Interviewer: How does a binder grip a site that combines a strand's polar backbone, greasy helical side chains and scattered charges? That is the problem posed by the KH type-2 domain of small ribosomal subunit protein uS3 from Solibacter usitatus.

The target sequence: LKAALRERLKSAGVSSIEVDRPGNKLRVTIRTSRPGIIIGRKGAEIEKLKQDMAKKTKREVFIDIQEVH

The starting minibinder, 94 residues long: SSEKFRKAYEEAAEFVEELKKETEAEISISLRKDSSGEEYISVEIRKDDIRLRMEIYEQGDLHLEIIMNNADLEEFLELVDKLLEIHEVVEENQ

Co-folded model of the target and the binder:
Amino acid sequence: LKAALRERLKSAGVSSIEVDRPGNKLRVTIRTSRPGIIIGRKGAEIEKLKQDMAKKTKREVFIDIQEVH
Amino acid sequence: SSEKFRKAYEEAAEFVEELKKETEAEISISLRKDSSGEEYISVEIRKDDIRLRMEIYEQGDLHLEIIMNNADLEEFLELVDKLLEIHEVVEENQ
């Protein structure tokens, strides 16, 4: 479901869009000693990665980055 | 459940065997069941200080765990691309 469509449905009085589609999610956990490299300046690198993954898997992407030492 | 999911696993496993011939990365793939009995395909790719683990569930959920230490960003992105190619084989055969 595209973000633009979600915005239009909100204006029609829909406060939330719940899509009951099992198997529509990609959950990513990244554990790294250098999160700044993965995130990139102003988050540019992680957003690019997220968009690429969403496009290739056709899934809603959730990314959790954990710093490890 | 299905024969289609297991067939997709077999196709992905053949693809992985071909990938192994063209890369220095260690790649493994297996068919497993979780505690609820749901089948999933587990793929691991490991090279240097990068380890990727992907779980592809029969109902379509996809989990990806990435562990890296002082790794080259470009190499990391290349390994992710290979992992997603394996996922594409699974999807094309379901």
């Amino acid at each position: 479901l595209k973000a633009a469509l979600r915005e239009r449905l909100k204006s029609a009085g829909v406060s939330s869009i719940e899509v009951d589609r099992p198997g529509n999610k990609l959950r990513v956990t990244i554990r790294t000693s250098r999160p700044g490299i993965i995130i990139g300046r102003k988050g540019a690198e992680i957003e690019k990665l997220k968009q690429d993954m969403a496009k290739k898997t056709k899934r809603e992407v959730f990314i959790d980055i954990q710093e490890v030492h | 459940s299905s024969e289609k999911f297991r067939k997709a696993y077999e196709e992905a496993a053949e693809f992985v065997e071909e990938l192994k011939k063209e890369t220095e990365a260690e790649i493994s793939i297996s068919l497993r069941k979780d505690s609820s009995g749901e089948e999933y395909i587990s793929v691991e790719i490991r090279k240097d200080d990068i380890r990727l683990r992907m779980e592809i569930y029969e109902q379509g959920d996809l989990h990806l765990e990435i562990i890296m230490n002082n790794a080259d960003l470009e190499e990391f992105l290349e390994l992710v691309d290979k992992l997603l190619e394996i996922h594409e084989v699974v999807e094309e055969n379901q």

Designer: The starting design pairs its fourth strand with a target strand and lays its second helix against the target's helices. None of these binders has been made or assayed; all structures and binding outcomes are computed.

Interviewer: Take Gln59Glu/His63Asp/Asn69Pro. In the binder, loop residue Gln59 grazes target Pro22 and Gly23, strand residue His63 rests on target Arg27, and loop residue Asn69 hydrogen-bonds to target Ser33. Is this variant worth pursuing for binding?

Designer: No, it is predicted to bind far worse than the start. No reliable bound arrangement emerges, so contacts cannot explain the loss, and none of the mutations can be blamed individually.

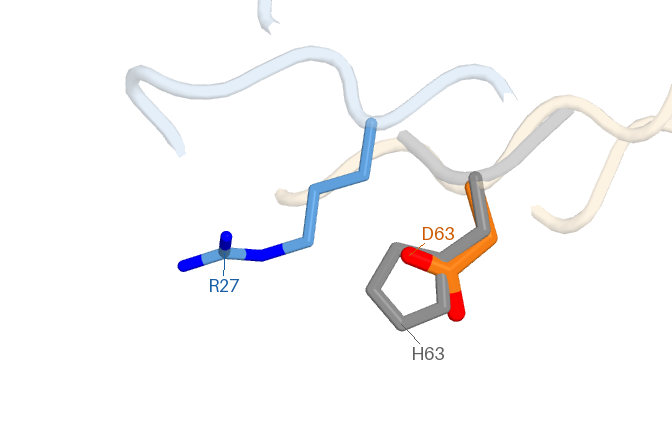
His63Asp is overlaid on the earlier pose beside target Arg27, with the old side chain gray, the new one orange and target residues blue. These views use one predicted model apiece and draw its polar contacts as dashes; the discussion ignores those that don't recur across predictions.

Interviewer: Binder Leu62 pairs its backbone with target Lys25 and Arg27 and nestles against Leu26, Thr57 and Arg59. Does the Leu62Phe variant bind less well than the running best, still the starting design?

Designer: Yes, less well, according to the prediction, and its placement is uncertain. Phenylalanine is also hydrophobic, so the likely difficulty is fitting a broad, rigid ring into that space.

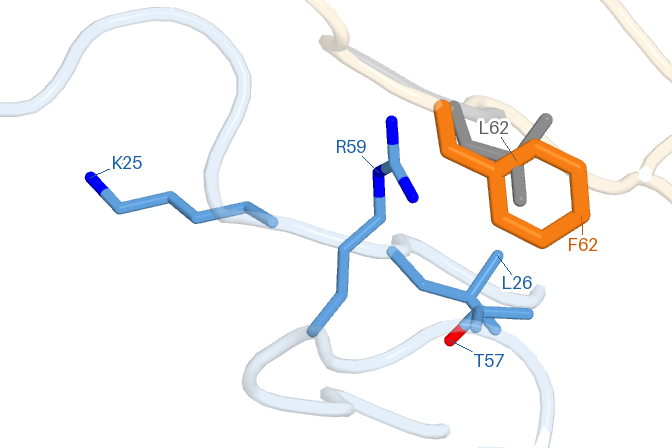
Leu62Phe is overlaid on the earlier pose among target Lys25, Leu26, Thr57 and Arg59.

Interviewer: On the binder's strand, Leu64 pairs with target Arg27 and Thr29 and touches Val28, while Glu65 forms a salt bridge with target Arg31. On its helix, Leu73 meets target Ile37. Does Leu64Gln/Glu65Asp/Leu73Val sacrifice binding strength?

Designer: Yes, a great deal of predicted strength is lost, with no dependable complex. One side chain turns polar and two get shorter, and any of those changes could contribute.

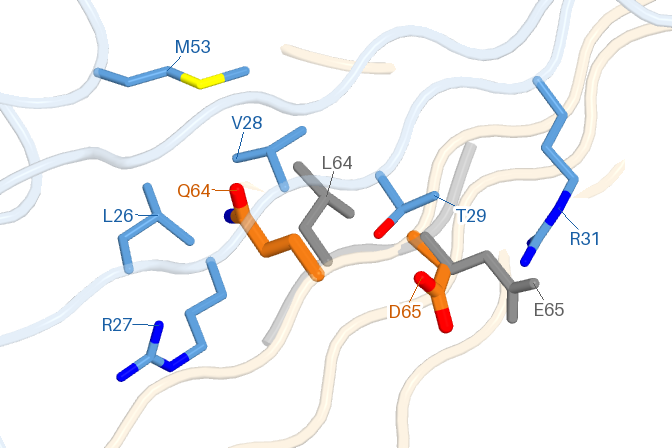
Leu64Gln/Glu65Asp is overlaid on the earlier pose near target Arg27, Val28, Thr29 and Arg31.

Interviewer: Return to binder Asn69 and its hydrogen bond to target Ser33. I wonder how Asn69Pro alone affects recognition.

Designer: Predicted recognition improves, making this the running best. Pro69 bonds to target Ser33 through its backbone. Elsewhere, binder Asp61 gains a hydrogen bond to target Lys25, binder Met68 gains one to target Thr32, and binder Ala71 meets target Ile37. Proline restricts backbone rotation and may hold the loop in a suitable shape. A helpful mutation can thus hide within a losing combination.

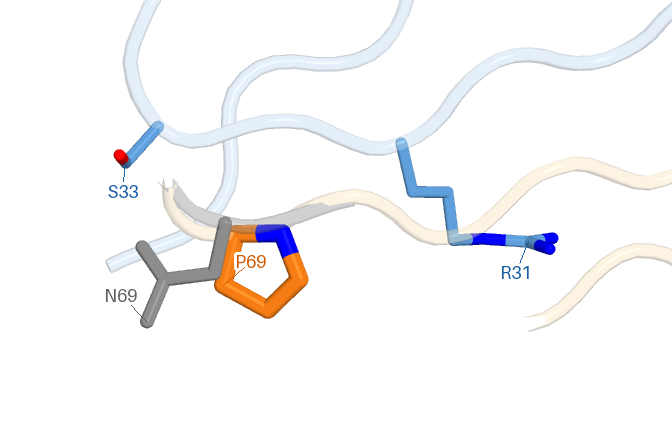
Asn69Pro is shown with target Arg31 and Ser33.

Interviewer: Binder Leu62 still lies against target Leu26, Thr57 and Arg59. Does Leu62Lys confer improved recognition?

Designer: No, modelled recognition worsens sharply, and the binder has no clear placement. Lysine probably pays for bringing a positive charge against the target's greasy Leu26 and positive Arg59.

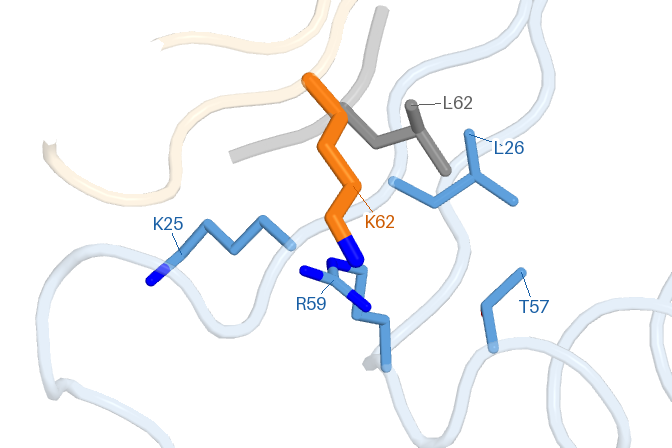
Leu62Lys is overlaid on the earlier pose among target Lys25, Leu26, Thr57 and Arg59.

Interviewer: Binder Asp61, on the same strand, hydrogen-bonds to the backbone of target Gly23, Asn24 and Lys25. Is the Asp61Asn variant worth pursuing?

Designer: No, it is expected to bind far worse, and no trustworthy complex appears. Asparagine is similar in size but loses the charge and trades an accepting oxygen for a donor group. I infer that this stretch of target backbone favors a carboxylate.

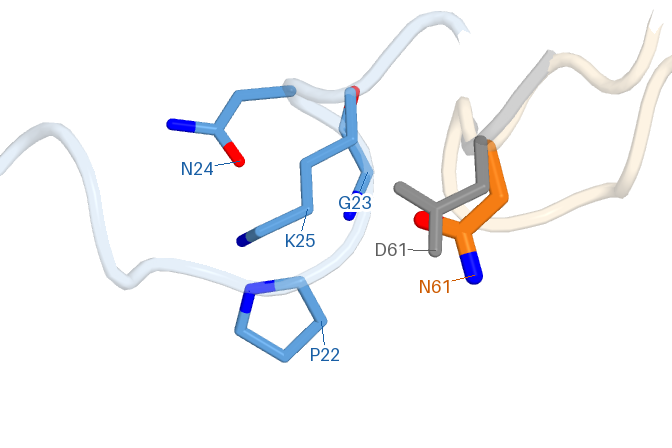
Asp61Asn is overlaid on the earlier pose beside target Pro22, Gly23, Asn24 and Lys25.

Interviewer: On the binder's second helix, Leu77 only brushes target Leu49. Does the Leu77Arg variant bind less well than the running best?

Designer: No, it is predicted to bind better, and Arg77 is carried forward with Pro69. The arginine forms a salt bridge with target Glu45. It also approaches the positive target Lys48, and binder Asp81 now sits near the negative target Asp52, but the new bridge plausibly outweighs those repulsions.

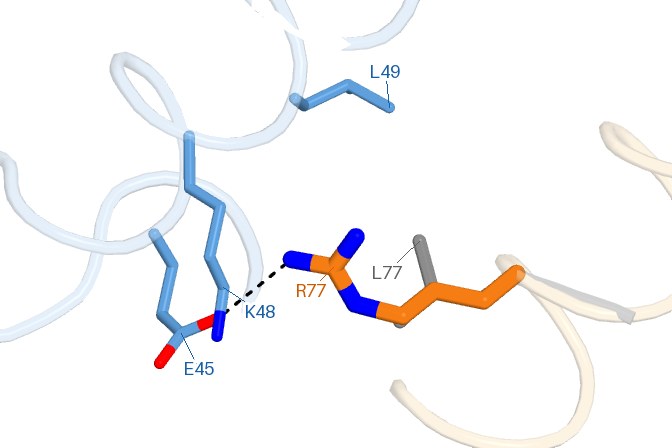
Leu77Arg is shown with target Glu45, Lys48 and Leu49.

Interviewer: Leu62Ile reshapes the binder side chain that meets target Leu26, Thr57 and Arg59. Does it sacrifice binding strength?

Designer: No, computed strength improves, and Ile62 joins the running best. It keeps the backbone pairing and the packing against target Leu26 and Arg59 but loses Thr57, so contacts alone don't explain the gain. Isoleucine branches close to the backbone and favors strands, which may steady the pairing.

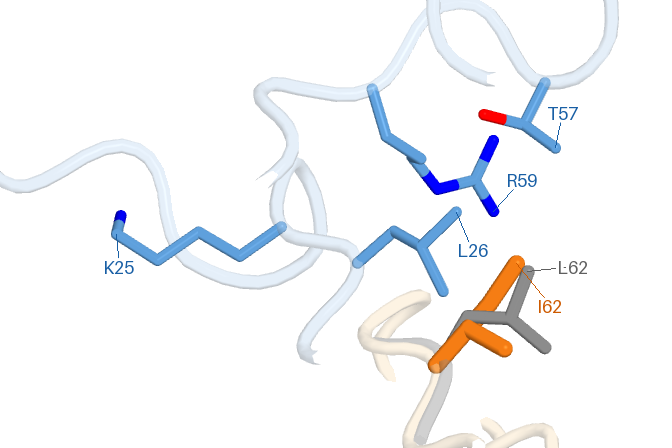
Leu62Ile is shown with target Lys25, Leu26, Thr57 and Arg59.

Interviewer: Binder Asp61 holds the target backbone from Gly23 to Lys25, binder Ile62 lies against target Leu26 and Arg59, and binder Pro69 bonds to target Ser33. Help me understand what Asp61Lys/Ile62Ser/Pro69His does to recognition.

Designer: Predicted recognition suffers severely, leaving no credible bound structure. The variant reverses a charge, removes hydrophobic bulk and frees the loop. Each could hurt, but their shares cannot be separated.

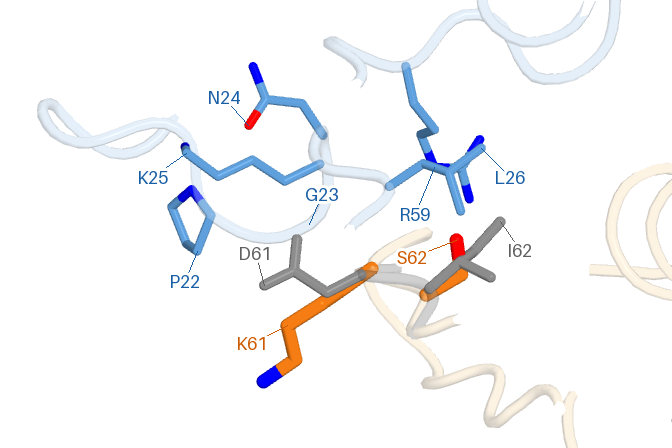
Asp61Lys/Ile62Ser is overlaid on the earlier pose near target Gly23, Asn24, Lys25, Leu26 and Arg59.

Interviewer: Binder His63 leans on target Arg27. Does His63Asp by itself confer improved recognition?

Designer: No, modelled recognition is essentially unaffected, so the running best stands. Asp63 hardly reaches target Arg27, while binder Ala71 and Leu73 pick up contacts with target Arg34 and Ile37, respectively. Placing opposite charges near each other does not guarantee a salt bridge.

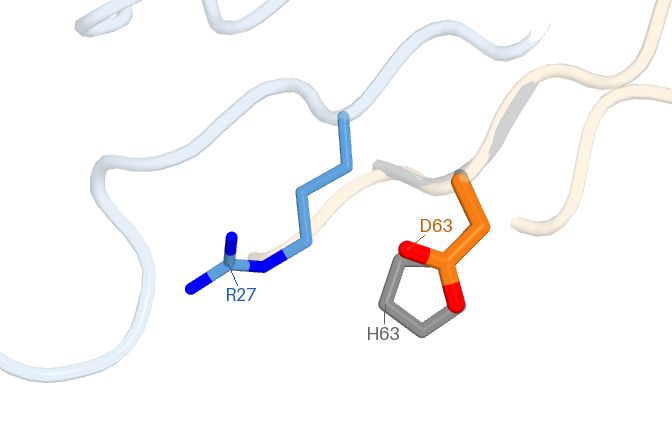
His63Asp is shown with target Arg27.

Interviewer: In the running best, binder Gln59 hydrogen-bonds to the backbone of target Gly23. Is Gln59Met worth pursuing?

Designer: Not for binding, which is predicted to stay about the same. Methionine loses that bond and merely skims target Pro22 and Gly23, suggesting that the bond contributes little. Gln59 stays.

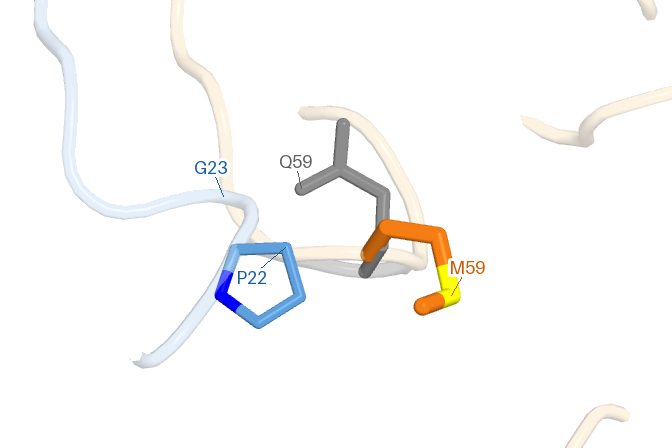
Gln59Met is shown with target Pro22 and Gly23.

Interviewer: His87, on the binder's second helix, rests against target Thr57. Does the His87Phe variant bind less well than the running best?

Designer: No, about as well in the prediction, and it is not adopted. Phe87 touches target Thr57 and Arg59, and binder Leu73 gains contact with target Ile37, but binder Leu84 loses target Lys56. These shifts may cancel out.

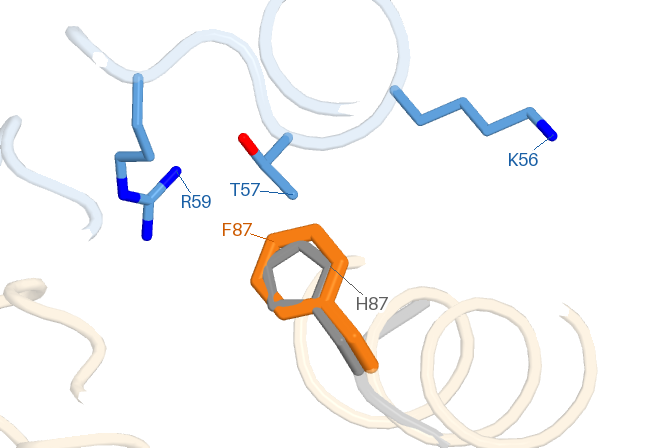
His87Phe is shown with target Lys56, Thr57 and Arg59.

Interviewer: Binder Leu64 sits mid-strand, paired with target Arg27 and Thr29 and pressed against Val28. Does Leu64Gln alone sacrifice binding strength?

Designer: Yes, computed strength falls steeply, with no convincing placement. Glutamine could make the same backbone bonds, so the likely cost is burying a polar amide against a hydrophobic surface. That could also account for the earlier loss with Leu64Gln/Glu65Asp/Leu73Val, though it doesn't clear the other two mutations.

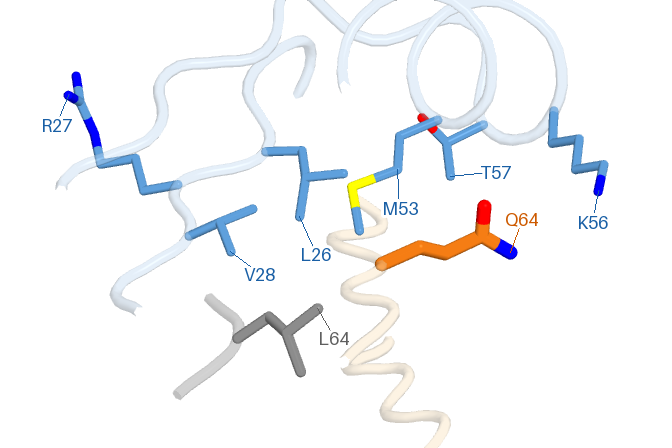
Leu64Gln is overlaid on the earlier pose near target Leu26, Arg27, Val28 and Met53.

Interviewer: Next door, binder Glu65 makes its salt bridge with target Arg31. I wonder what Glu65Val does to recognition.

Designer: Predicted recognition looks essentially the same, and Glu65 stays. Valine gives up the bridge and makes only glancing contact with target Thr29 and Arg31. Perhaps competing water makes the bridge worth little, or valine's preference for strands compensates.

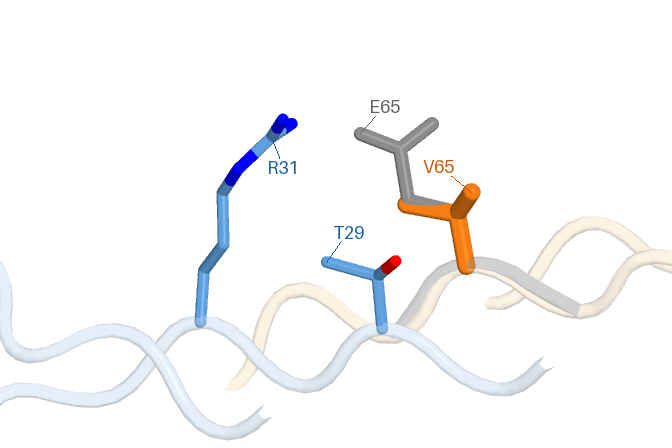
Glu65Val is shown with target Thr29 and Arg31.

Interviewer: In the binder, His63 rests on target Arg27, loop residue Met68 touches target Ile38, and helix residue Phe76 meets target Ile30 and Leu49. Does His63Asp/Met68Ala/Phe76Leu confer improved recognition?

Designer: Yes, modelled recognition improves, and all three enter the running best. Asp63 scarcely touches target Arg27, Ala68 keeps only the backbone bonds to target Arg31 and Thr32, and Leu76 grazes target Ile38. However, binder Arg77 gains a hydrogen bond to the backbone of target Glu45, and binder Val80 and Leu84 now pack against target Met53. Smaller side chains may let the helix settle differently. His63Asp alone was neutral, and no single mutation can be credited.

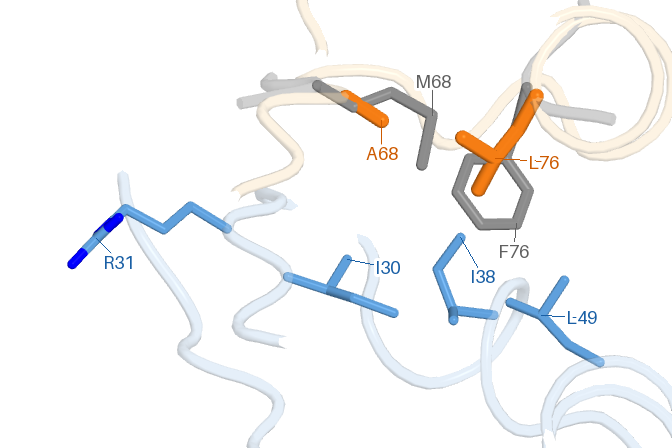
Met68Ala/Phe76Leu is shown with target Ile30, Arg31, Ile38 and Leu49.

Interviewer: Binder Ala68 now holds target Arg31 and Thr32 through its backbone. Is the Ala68Leu variant worth pursuing?

Designer: Not for binding; the prediction is about unchanged, so Ala68 remains. Leucine keeps those bonds and adds packing against target Ile38, which suggests that extra bulk here brings little net benefit.

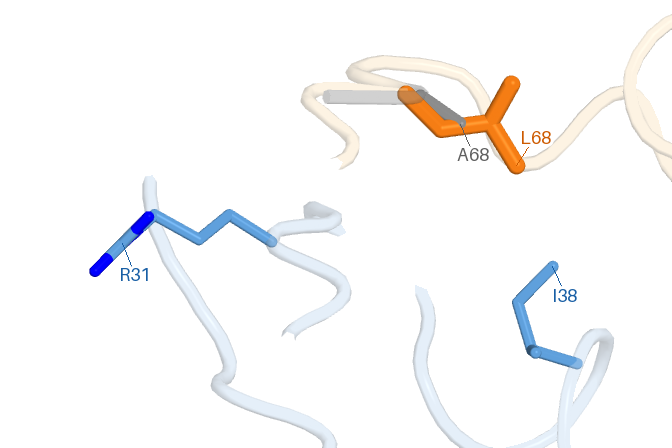
Ala68Leu is shown with target Arg31 and Ile38.

Interviewer: Ile67, on the binder's strand, makes only slight contact with target Arg31. Does the Ile67Thr variant bind less well than the running best?

Designer: No, it is expected to bind about as well, and Ile67 is retained. Threonine's contact with target Arg31 is just as slight. Both residues branch near the backbone, and polarity seems to matter little here.

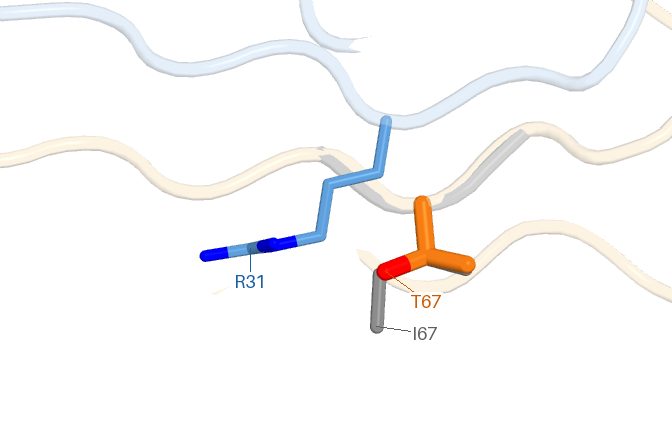
Ile67Thr is shown with target Arg31.

Interviewer: Which design comes out best overall?

Designer: The one carrying Leu62Ile/His63Asp/Met68Ala/Asn69Pro/Phe76Leu/Leu77Arg. It is predicted to bind far better than the start, with a confidently modelled interface.

Its sequence: SSEKFRKAYEEAAEFVEELKKETEAEISISLRKDSSGEEYISVEIRKDDIRLRMEIYEQGDIDLEIIAPNADLEELRELVDKLLEIHEVVEENQ

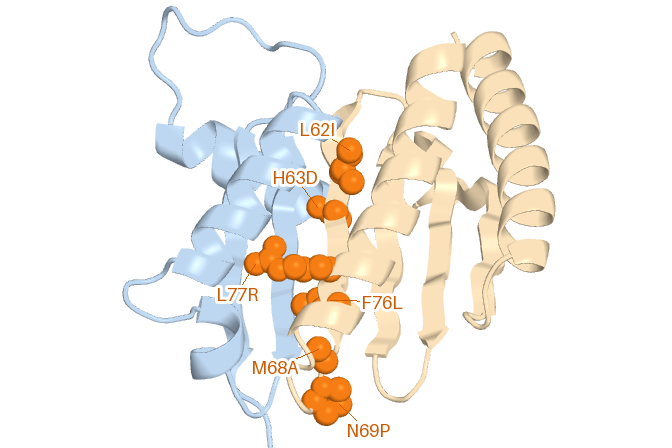
The whole final complex is shown with the target pale blue, the binder pale orange and side chains that differ from the start as orange spheres.

Interviewer: What does this target want from a binder?

Designer: The predictions favor a binder strand whose backbone, at positions 62, 64 and 66 and on into loop position 68, pairs with the target from Lys25 to Arg31. Along it, they favor aspartate at 61 to hold the target's backbone, and aliphatic side chains at 62, 64 and 66 against target Leu26, Val28 and Ile30. Isoleucine is the best residue tried at 62, and proline suits the loop at 69, beside target Ser33.

On the binder's helix, they favor arginine at 77 facing target Glu45. Smaller residues at 68 and 76 are supported only as part of a combination, which brings binder Val80 and Leu84 against target Met53. Binder Asp81 and Glu91 form salt bridges with target Lys56 and Arg59, though no variant probes their worth. Binder positions 59, 63, 65, 67, 68 and 87 tolerate the single mutations tried.

The predictions argue against an aromatic ring or a positive charge at binder position 62, a polar side chain at 64, and losing the carboxylate at 61.